Mutating an antibody against a carboxymuconolactone decarboxylase-like protein

The starting design is an antibody Fv set against a carboxymuconolactone decarboxylase-like domain-containing protein from Actinomycetota. All structures and binding outcomes here are computed predictions, not laboratory measurements.

Target: MDSERRERGLRVLGEVYAADLGITGDKDPYQEITVDHLFADVWTRPGLSIAERRMLVIGVVAALGRADLAELQFSSALARNELTPEQVDEIVVHLTHYVGWPQGSAINDAAQRAIAGHRGDG

Starting design: VH: QVQLQESGPGLVKPSETLSLTCAVSGHIISILDILGWIRQPPGRGLEWIGSILGYGSTHTNPSLKSRATISVDTSKNQFSLKLNSVTAADTAVYYCARGRLILQFLNYWGQGTLVTVSS VL: DIQLTQSPSFLSASVGDRVTIICRASQGIDKFLAWYQQKPGKAPKLLIYAASNLRSGVPSRFSGSGSGTEFTLTISSLQPEDFATYYCQQALILPLTFGQGTKVEIK

The predicted pose of the binder on its target:
Amino acid sequence: MDSERRERGLRVLGEVYAADLGITGDKDPYQEITVDHLFADVWTRPGLSIAERRMLVIGVVAALGRADLAELQFSSALARNELTPEQVDEIVVHLTHYVGWPQGSAINDAAQRAIAGHRGDG
Amino acid sequence: QVQLQESGPGLVKPSETLSLTCAVSGHIISILDILGWIRQPPGRGLEWIGSILGYGSTHTNPSLKSRATISVDTSKNQFSLKLNSVTAADTAVYYCARGRLILQFLNYWGQGTLVTVSS
Amino acid sequence: DIQLTQSPSFLSASVGDRVTIICRASQGIDKFLAWYQQKPGKAPKLLIYAASNLRSGVPSRFSGSGSGTEFTLTISSLQPEDFATYYCQQALILPLTFGQGTKVEIK
Repeated sequence: MDSERRERGLRVLGEVYAADLGITGDKDPYQEITVDHLFADVWTRPGLSIAERRMLVIGVVAALGRADLAELQFSSALARNELTPEQVDEIVVHLTHYVGWPQGSAINDAAQRAIAGHRGDG
Repeated sequence: QVQLQESGPGLVKPSETLSLTCAVSGHIISILDILGWIRQPPGRGLEWIGSILGYGSTHTNPSLKSRATISVDTSKNQFSLKLNSVTAADTAVYYCARGRLILQFLNYWGQGTLVTVSS
Repeated sequence: DIQLTQSPSFLSASVGDRVTIICRASQGIDKFLAWYQQKPGKAPKLLIYAASNLRSGVPSRFSGSGSGTEFTLTISSLQPEDFATYYCQQALILPLTFGQGTKVEIK
């Protein structure tokens, strides 16, 4: 185990989500690769910023219909000042026309919960 | 809107288990929640007991030496605290609280319940 | 564990005074700090999150600033209802931790 890579992965994971998600890298091989590779080596690549990489993830989770994961991503983006509430609304409008209105509606509900939470109310 | 309410015995004998439940209304517990227990001995400051994230990961104050167990019952929209082997030092007002996993601030608190540990 | 130390632990001030409370973290916590107000017999109330964001419904005389290891809660013009104990709480690393509190009395 490369302890420097593990430490970097945990630090970047916490930065990306603006939270300690309780993920250590030790639970199983999937979690190990998540910390030691995805966050340690992929999210740190200079070609796209964290904000740009997050936008890609938001598109993916919206297409998969995972409103809970969309709320997590919106919440982290708001906390990091990557997006304003107005920009979150724009993302929902845009993605609805690619993922369809039923999924768009669920993603909009997730977005509004994230915005409320960002203001200390949700 | 969102409301939290603690329930459980107000008097517990030394060496027994303190057991509290927090009922959440106006909000369905989700993976975006951090659900926590905080206590405050009379005239003293706030002490974090522990929390449960999402429905999974549990984190407790090391000072309690693994005496604290926190659990969630999603079917009842409730979460609970058990504190084993209590002594008079565990006498405190116990609060349940809910916050968002992101930024981890605690925006909703119960009103608190005094638990006295006495013979 | 991240330790938070508040200063002062106690202060006495007059209505209209500007009050400043400092919270210092034992290691860098970026902006992940919250401030709570607790009145006697009541649960704490969230005032400020992410160091400087005022919760909806909290009077504008309250403000927060700081990042890294030093944070400040300011009450620009102390009011009689501001008599309370104030706590900081770090929100970066589990377990969450609280400062020891600052009791504000109105003279």

Numbering runs sequentially along each chain, not by an antibody scheme. Residues marked heavy or light are the antibody's, and the rest are the target's.

The heavy CDR3 loop sits centrally, reaching both the target's A18 to L21 stretch and the helix bearing E71, L72 and S75. Heavy CDR1 rests on the same helix, while both chains hold the target's tail, G117 to G122. This design is the first reference, and each variant is made from and compared with the reference of the moment.

What follows from combining heavy I102→M with light Y49→E? The isoleucine lies against L72 and S75, while the tyrosine hydrogen-bonds to the H118 backbone and touches R119 and G120.

Prediction: The variant is expected to be a much weaker binder and is dropped. It has no reliable modelled placement. A longer side chain against the helix or the loss of the ring beside the tail could be responsible.

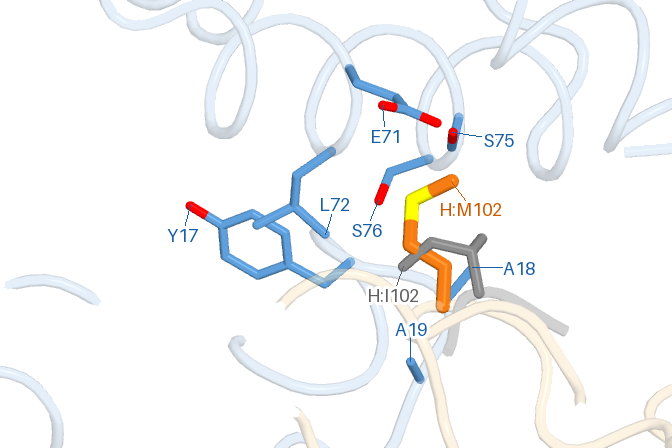
Heavy I102→M is overlaid on the earlier pose near L72 and S75, with the old side chain gray, the new orange and target residues blue. Throughout, dashed lines are the polar contacts of just the one model drawn; only those that persist from model to model count as bonds in the text.

What does heavy I102→V do alone, at that same contact with L72 and S75?

Prediction: A stronger binder is expected, and it becomes the reference. Valine keeps S75 and releases L72, and heavy Y108 now leans on D121. Being one carbon smaller may let the loop settle more comfortably against the helix.

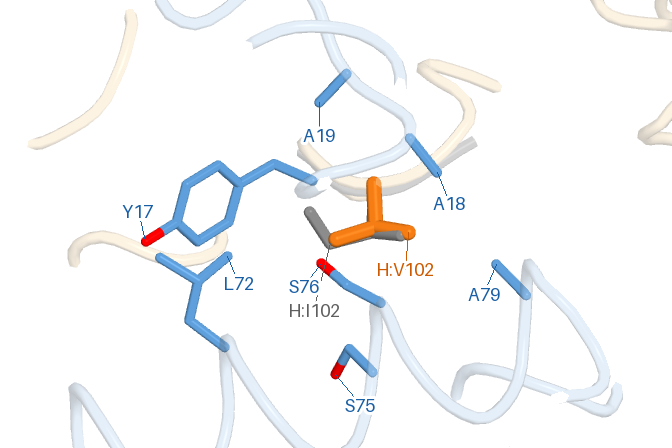
Heavy I102→V is shown beside L72, S75 and S76.

With that valine resting on S75, how does heavy V102→Q fare?

Prediction: Glutamine is expected to make a far weaker binder, so valine stays. The complex is too uncertain to read contacts from, but a longer, polar side chain plausibly fits poorly where a compact, nonpolar one does well.

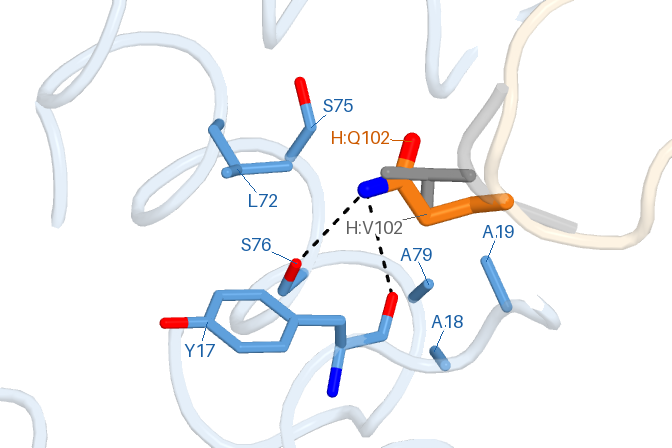
Heavy V102→Q appears near L72, S75 and S76.

Heavy L101 lies against L21. What is the effect of heavy L101→Y?

Prediction: This is expected to be a much weaker binder, and leucine is kept. No dependable pose emerges, though the ring may be too bulky for this leucine-to-leucine contact.

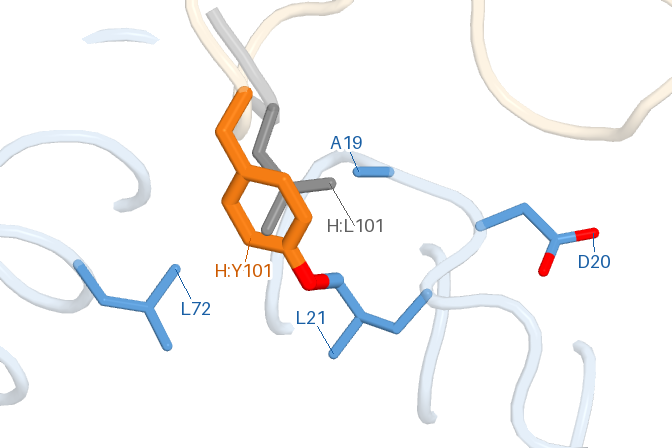
Heavy L101→Y is drawn with A19, D20, L21 and L72.

What about heavy Q104→K with light K31→N? The glutamine hydrogen-bonds to the D20 backbone, and light K31 has no lasting target contact in the reference.

Prediction: The pair is set aside, as a far weaker binder is expected. With the binding arrangement unresolved, neither mutation can be singled out.

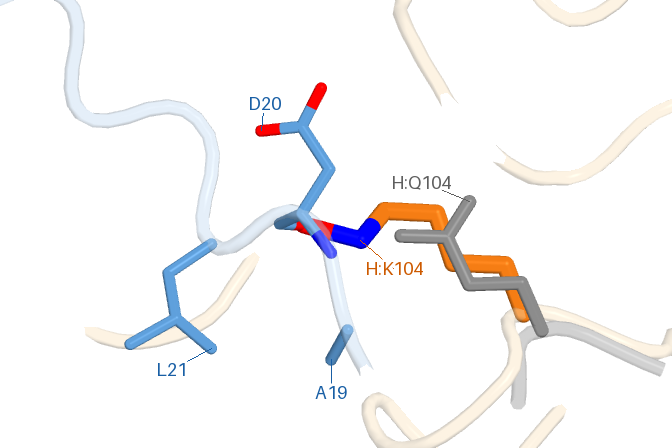
Heavy Q104→K is shown by A19, D20 and L21.

Heavy I31 touches D68, and heavy L101 touches L21. How do heavy I31→V and heavy L101→P do together?

Prediction: The expectation is a much weaker binder, without a trustworthy pose, and the reference stands. Proline restricts the backbone and could distort heavy CDR3, although its effect is not isolated.

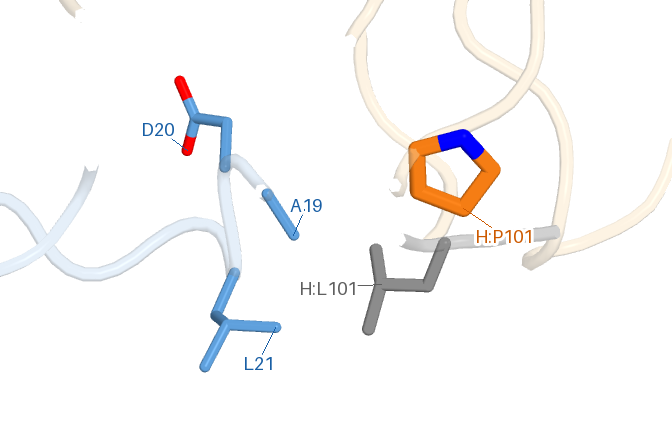
Heavy L101→P appears with A19, D20 and L21.

What happens with heavy R98→S plus light I93→L? The arginine hydrogen-bonds to the G122 backbone, and the isoleucine only grazes D20.

Prediction: This variant is expected to be a far weaker binder and is discarded. Its contacts cannot be established, but serine is probably too short to reach the end of the target's tail.

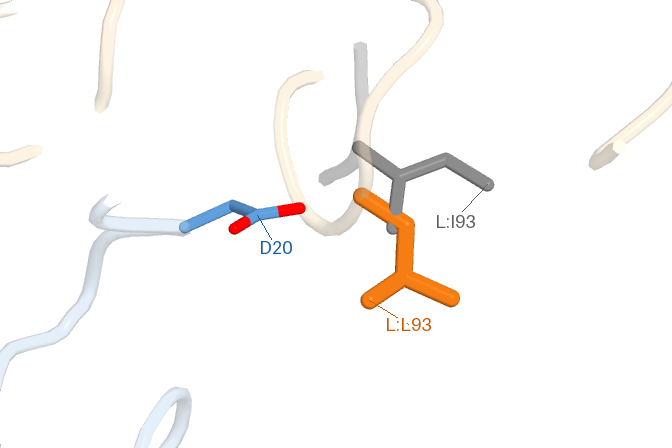
Light I93→L is drawn beside D20.

Heavy S57 has no regular partner on the target, and light I93 just brushes D20. What comes of heavy S57→N with light I93→K?

Prediction: The result is expected to be a stronger binder, and both mutations enter the reference. Asparagine hydrogen-bonds to the L21 backbone, while lysine still only brushes D20. Heavy H59 gains contact with G22 and light L94 with D20, though heavy Y108 stops leaning on D121. The amide's longer reach and a positive charge near D20 could each help.

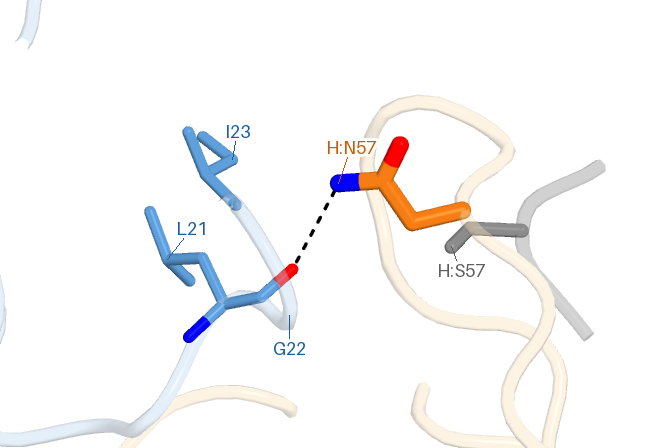
Heavy S57→N is shown with L21, G22 and I23.

How does heavy L101→Y fare alongside heavy N107→S? The leucine contacts L21, and the asparagine skims G120 and G122.

Prediction: A much weaker binder is expected, so neither is kept. Tyrosine touches A19, L21 and L72 and hydrogen-bonds to S76 and the L72 backbone, while serine makes no stable contact. The added contacts do not explain the result, but both variants carrying this tyrosine fare badly, suggesting that it fits poorly.

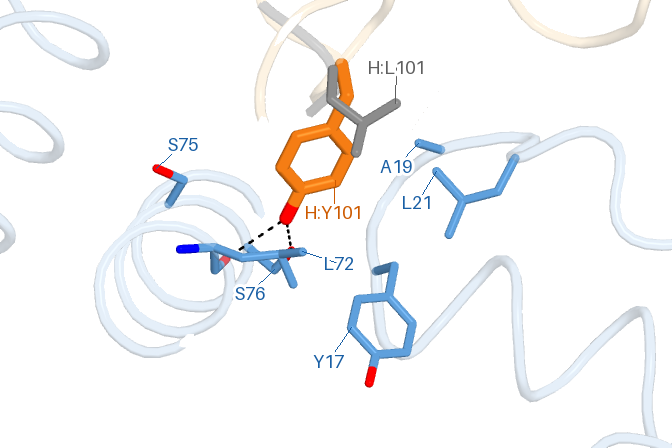
Heavy L101→Y appears among A19, L21, L72 and S76.

What does heavy R98→H do, given the arginine's hydrogen bond to the G122 backbone?

Prediction: It is expected to give a weaker binder, and arginine stays. Histidine finds no steady partner, and heavy R100 also loses touch with G122. As with serine earlier, the replacement probably lacks the length and charge to hold the tail.

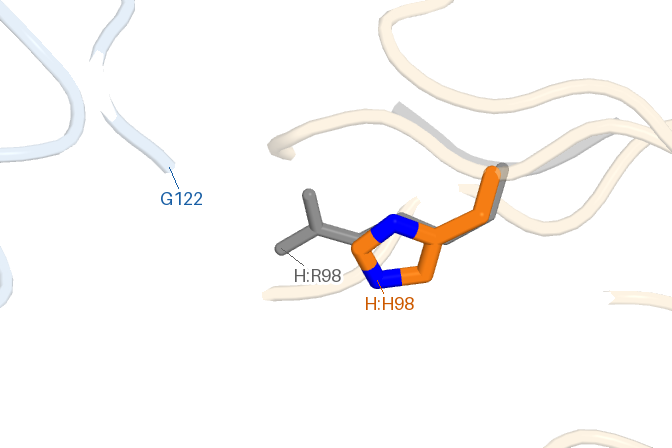
Heavy R98→H is drawn with G122.

Heavy I31 rests on D68. What is the outcome of heavy I31→L?

Prediction: Binding is expected to be about the same, and the reference is unchanged. Leucine also rests on D68, so the branching of the side chain seems to matter little.

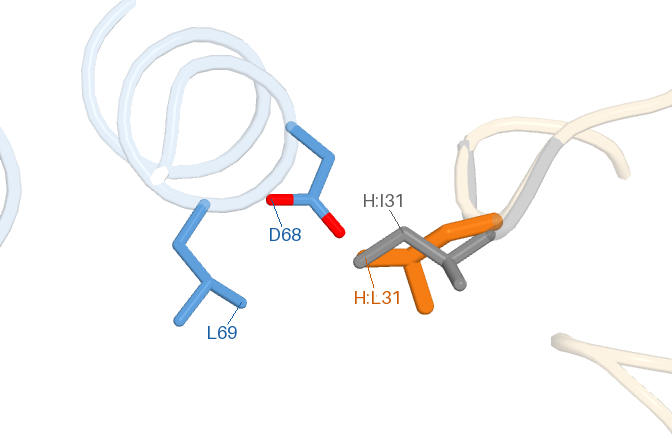
Heavy I31→L is shown near D68 and L69.

What follows from heavy R100→Q? The arginine forms a salt bridge with E71, hydrogen-bonds to S75 and lies against G117 and G122.

Prediction: The variant is expected to be a far weaker binder and is dropped. Glutamine retains only the G117 contact. Shorter and neutral, it cannot form the salt bridge and probably no longer ties the helix and tail to the loop.

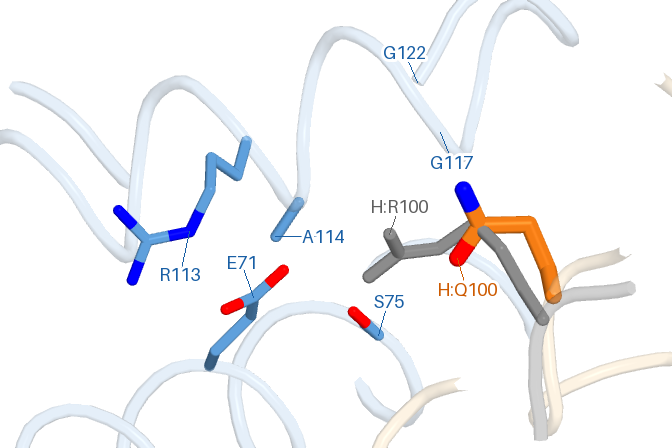
Heavy R100→Q appears with E71, S75, G117 and G122.

Heavy L32 touches E71 and L72, and light F32 touches A18. How do heavy L32→A and light F32→Y fare?

Prediction: Together they are expected to make a stronger binder, the new reference. Alanine touches only E71, and tyrosine stays on A18. Less bulk against the helix may help, echoing the valine at heavy 102, but the contacts give no clear explanation and either mutation could be responsible.

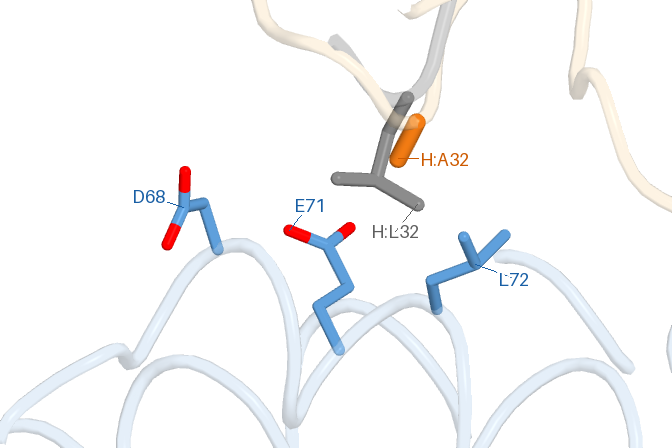
Heavy L32→A is drawn beside D68, E71 and L72.

What about heavy V102→I with heavy F105→W? The valine now meets S75 and S76, and the phenylalanine meets G120.

Prediction: A weaker binder is expected, and the reference holds. Isoleucine touches Y17 and S75, and heavy I31 gains L72, but tryptophan has no consistent contact. G120 also loses its hydrogen bond with heavy N107 and its packing with light R55. A looser tail may contribute, as may undoing the earlier change to valine.

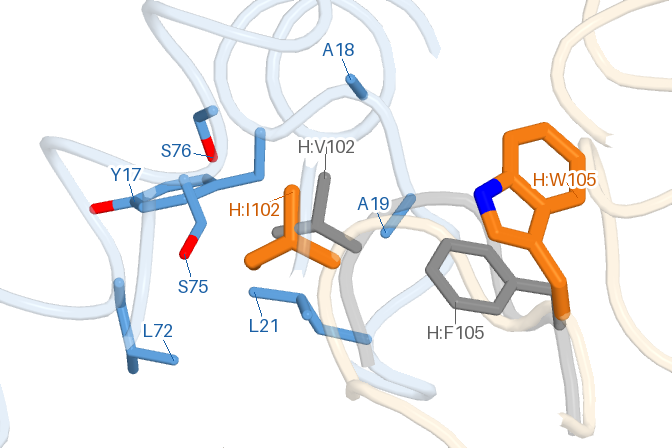
Heavy V102→I and heavy F105→W are shown with Y17, L72, S75 and S76.

What results from heavy F105→R with light Y49→F? The phenylalanine touches G120, while the tyrosine lies along H118, R119 and G120 and hydrogen-bonds to their backbone.

Prediction: This is expected to be a stronger binder, and both mutations are carried forward. Arginine hydrogen-bonds to the G117 backbone, and light F49 keeps only its packing on G120. Light S56 gains a backbone hydrogen bond with G120, and heavy L101 and heavy Q104 settle against A19 and D20 respectively. Heavy N107, heavy Y108 and light R55 lose hydrogen bonds to the tail. The tail seems to be gripped differently, perhaps with arginine suiting a carbonyl near the helix end, but the two mutations' effects cannot be separated.

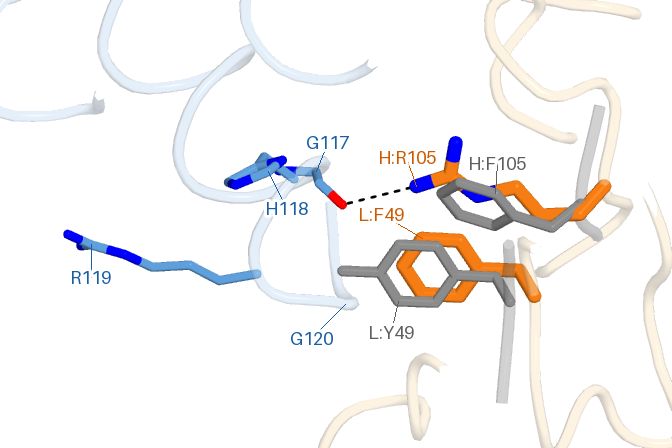
Light Y49→F and heavy F105→R appear with G117 to G120.

Light D30 makes no persistent contact, and light L92 grazes D20. What do light D30→S and light L92→K do?

Prediction: A comparable binder is expected, so neither is adopted. Serine stays free and lysine only grazes D20, suggesting that both are peripheral. Heavy R100 trades its S75 hydrogen bond for one to the R113 backbone, heavy L53 leaves L21, and heavy L101 leaves A19.

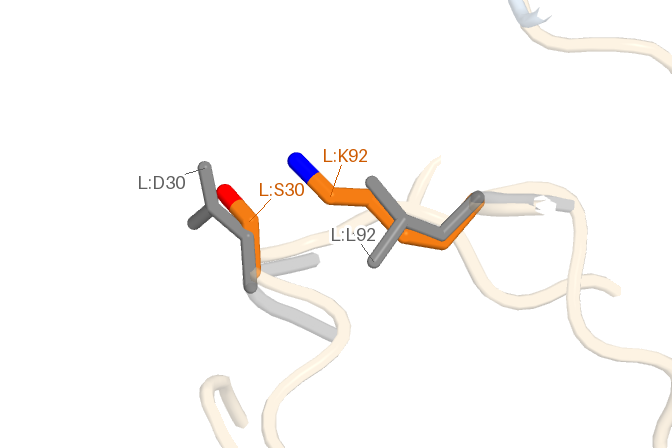
Light L92→K and light D30→S are shown with no target residue near enough to draw.

How does light L92→K, at that faint D20 contact, fare with heavy Q104→N? The glutamine touches A19 and D20 and hydrogen-bonds to the D20 backbone.

Prediction: Expected binding is essentially unchanged, and the reference remains. Asparagine keeps the hydrogen bond, which may matter more than the lost packing, and lysine hardly reaches D20. Heavy R100 again swaps S75 for R113, heavy L101 leaves A19, and heavy R98 loses its G122 bond without evident net cost.

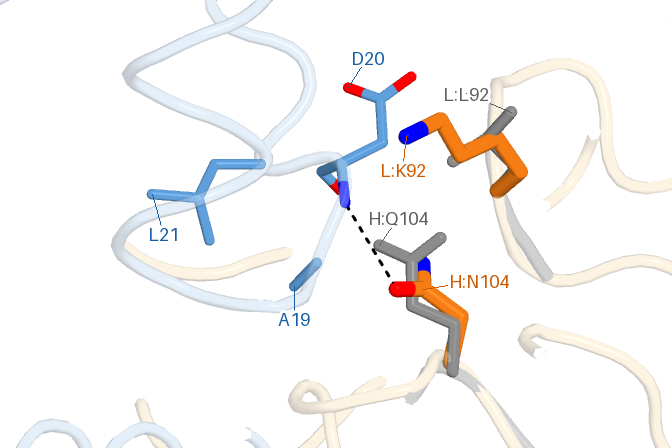
Heavy Q104→N and light L92→K are drawn with A19, D20 and L21.

The best design overall carries heavy L32→A, heavy S57→N, heavy I102→V and heavy F105→R, with light F32→Y, light Y49→F and light I93→K. It is expected to be a much stronger binder than the start, and its interface is modelled with confidence.

Final design: VH: QVQLQESGPGLVKPSETLSLTCAVSGHIISIADILGWIRQPPGRGLEWIGSILGYGNTHTNPSLKSRATISVDTSKNQFSLKLNSVTAADTAVYYCARGRLVLQRLNYWGQGTLVTVSS VL: DIQLTQSPSFLSASVGDRVTIICRASQGIDKYLAWYQQKPGKAPKLLIFAASNLRSGVPSRFSGSGSGTEFTLTISSLQPEDFATYYCQQALKLPLTFGQGTKVEIK

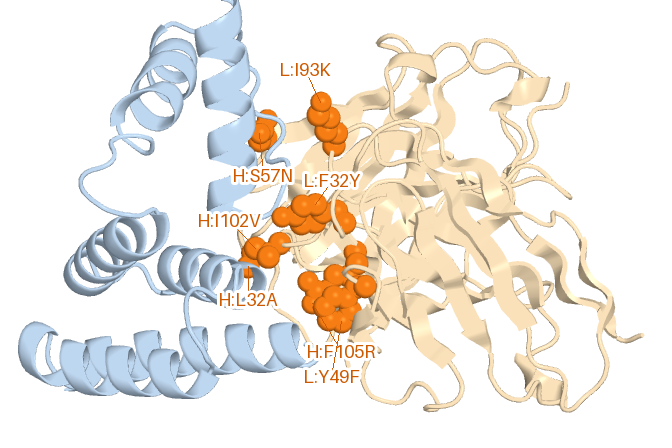
The final complex shows the target in pale blue, the antibody in pale orange and the mutated side chains as orange spheres.

The predictions favor an interface carried by heavy CDR3: arginine at heavy 100 to pair with E71, leucine at heavy 101 against L21, a compact valine at heavy 102 against S75, and arginine at heavy 98 toward the tail. Either amide side chain appears to serve at heavy 104, by the D20 backbone. With support only from paired mutations, they also favor asparagine at heavy 57 and arginine at heavy 105 to bond with target backbone, alanine at heavy 32, tyrosine at light 32, phenylalanine at light 49 and lysine at light 93. They argue against shortening the arginines at heavy 98 and 100, enlarging heavy 102, and placing tyrosine or probably proline at heavy 101.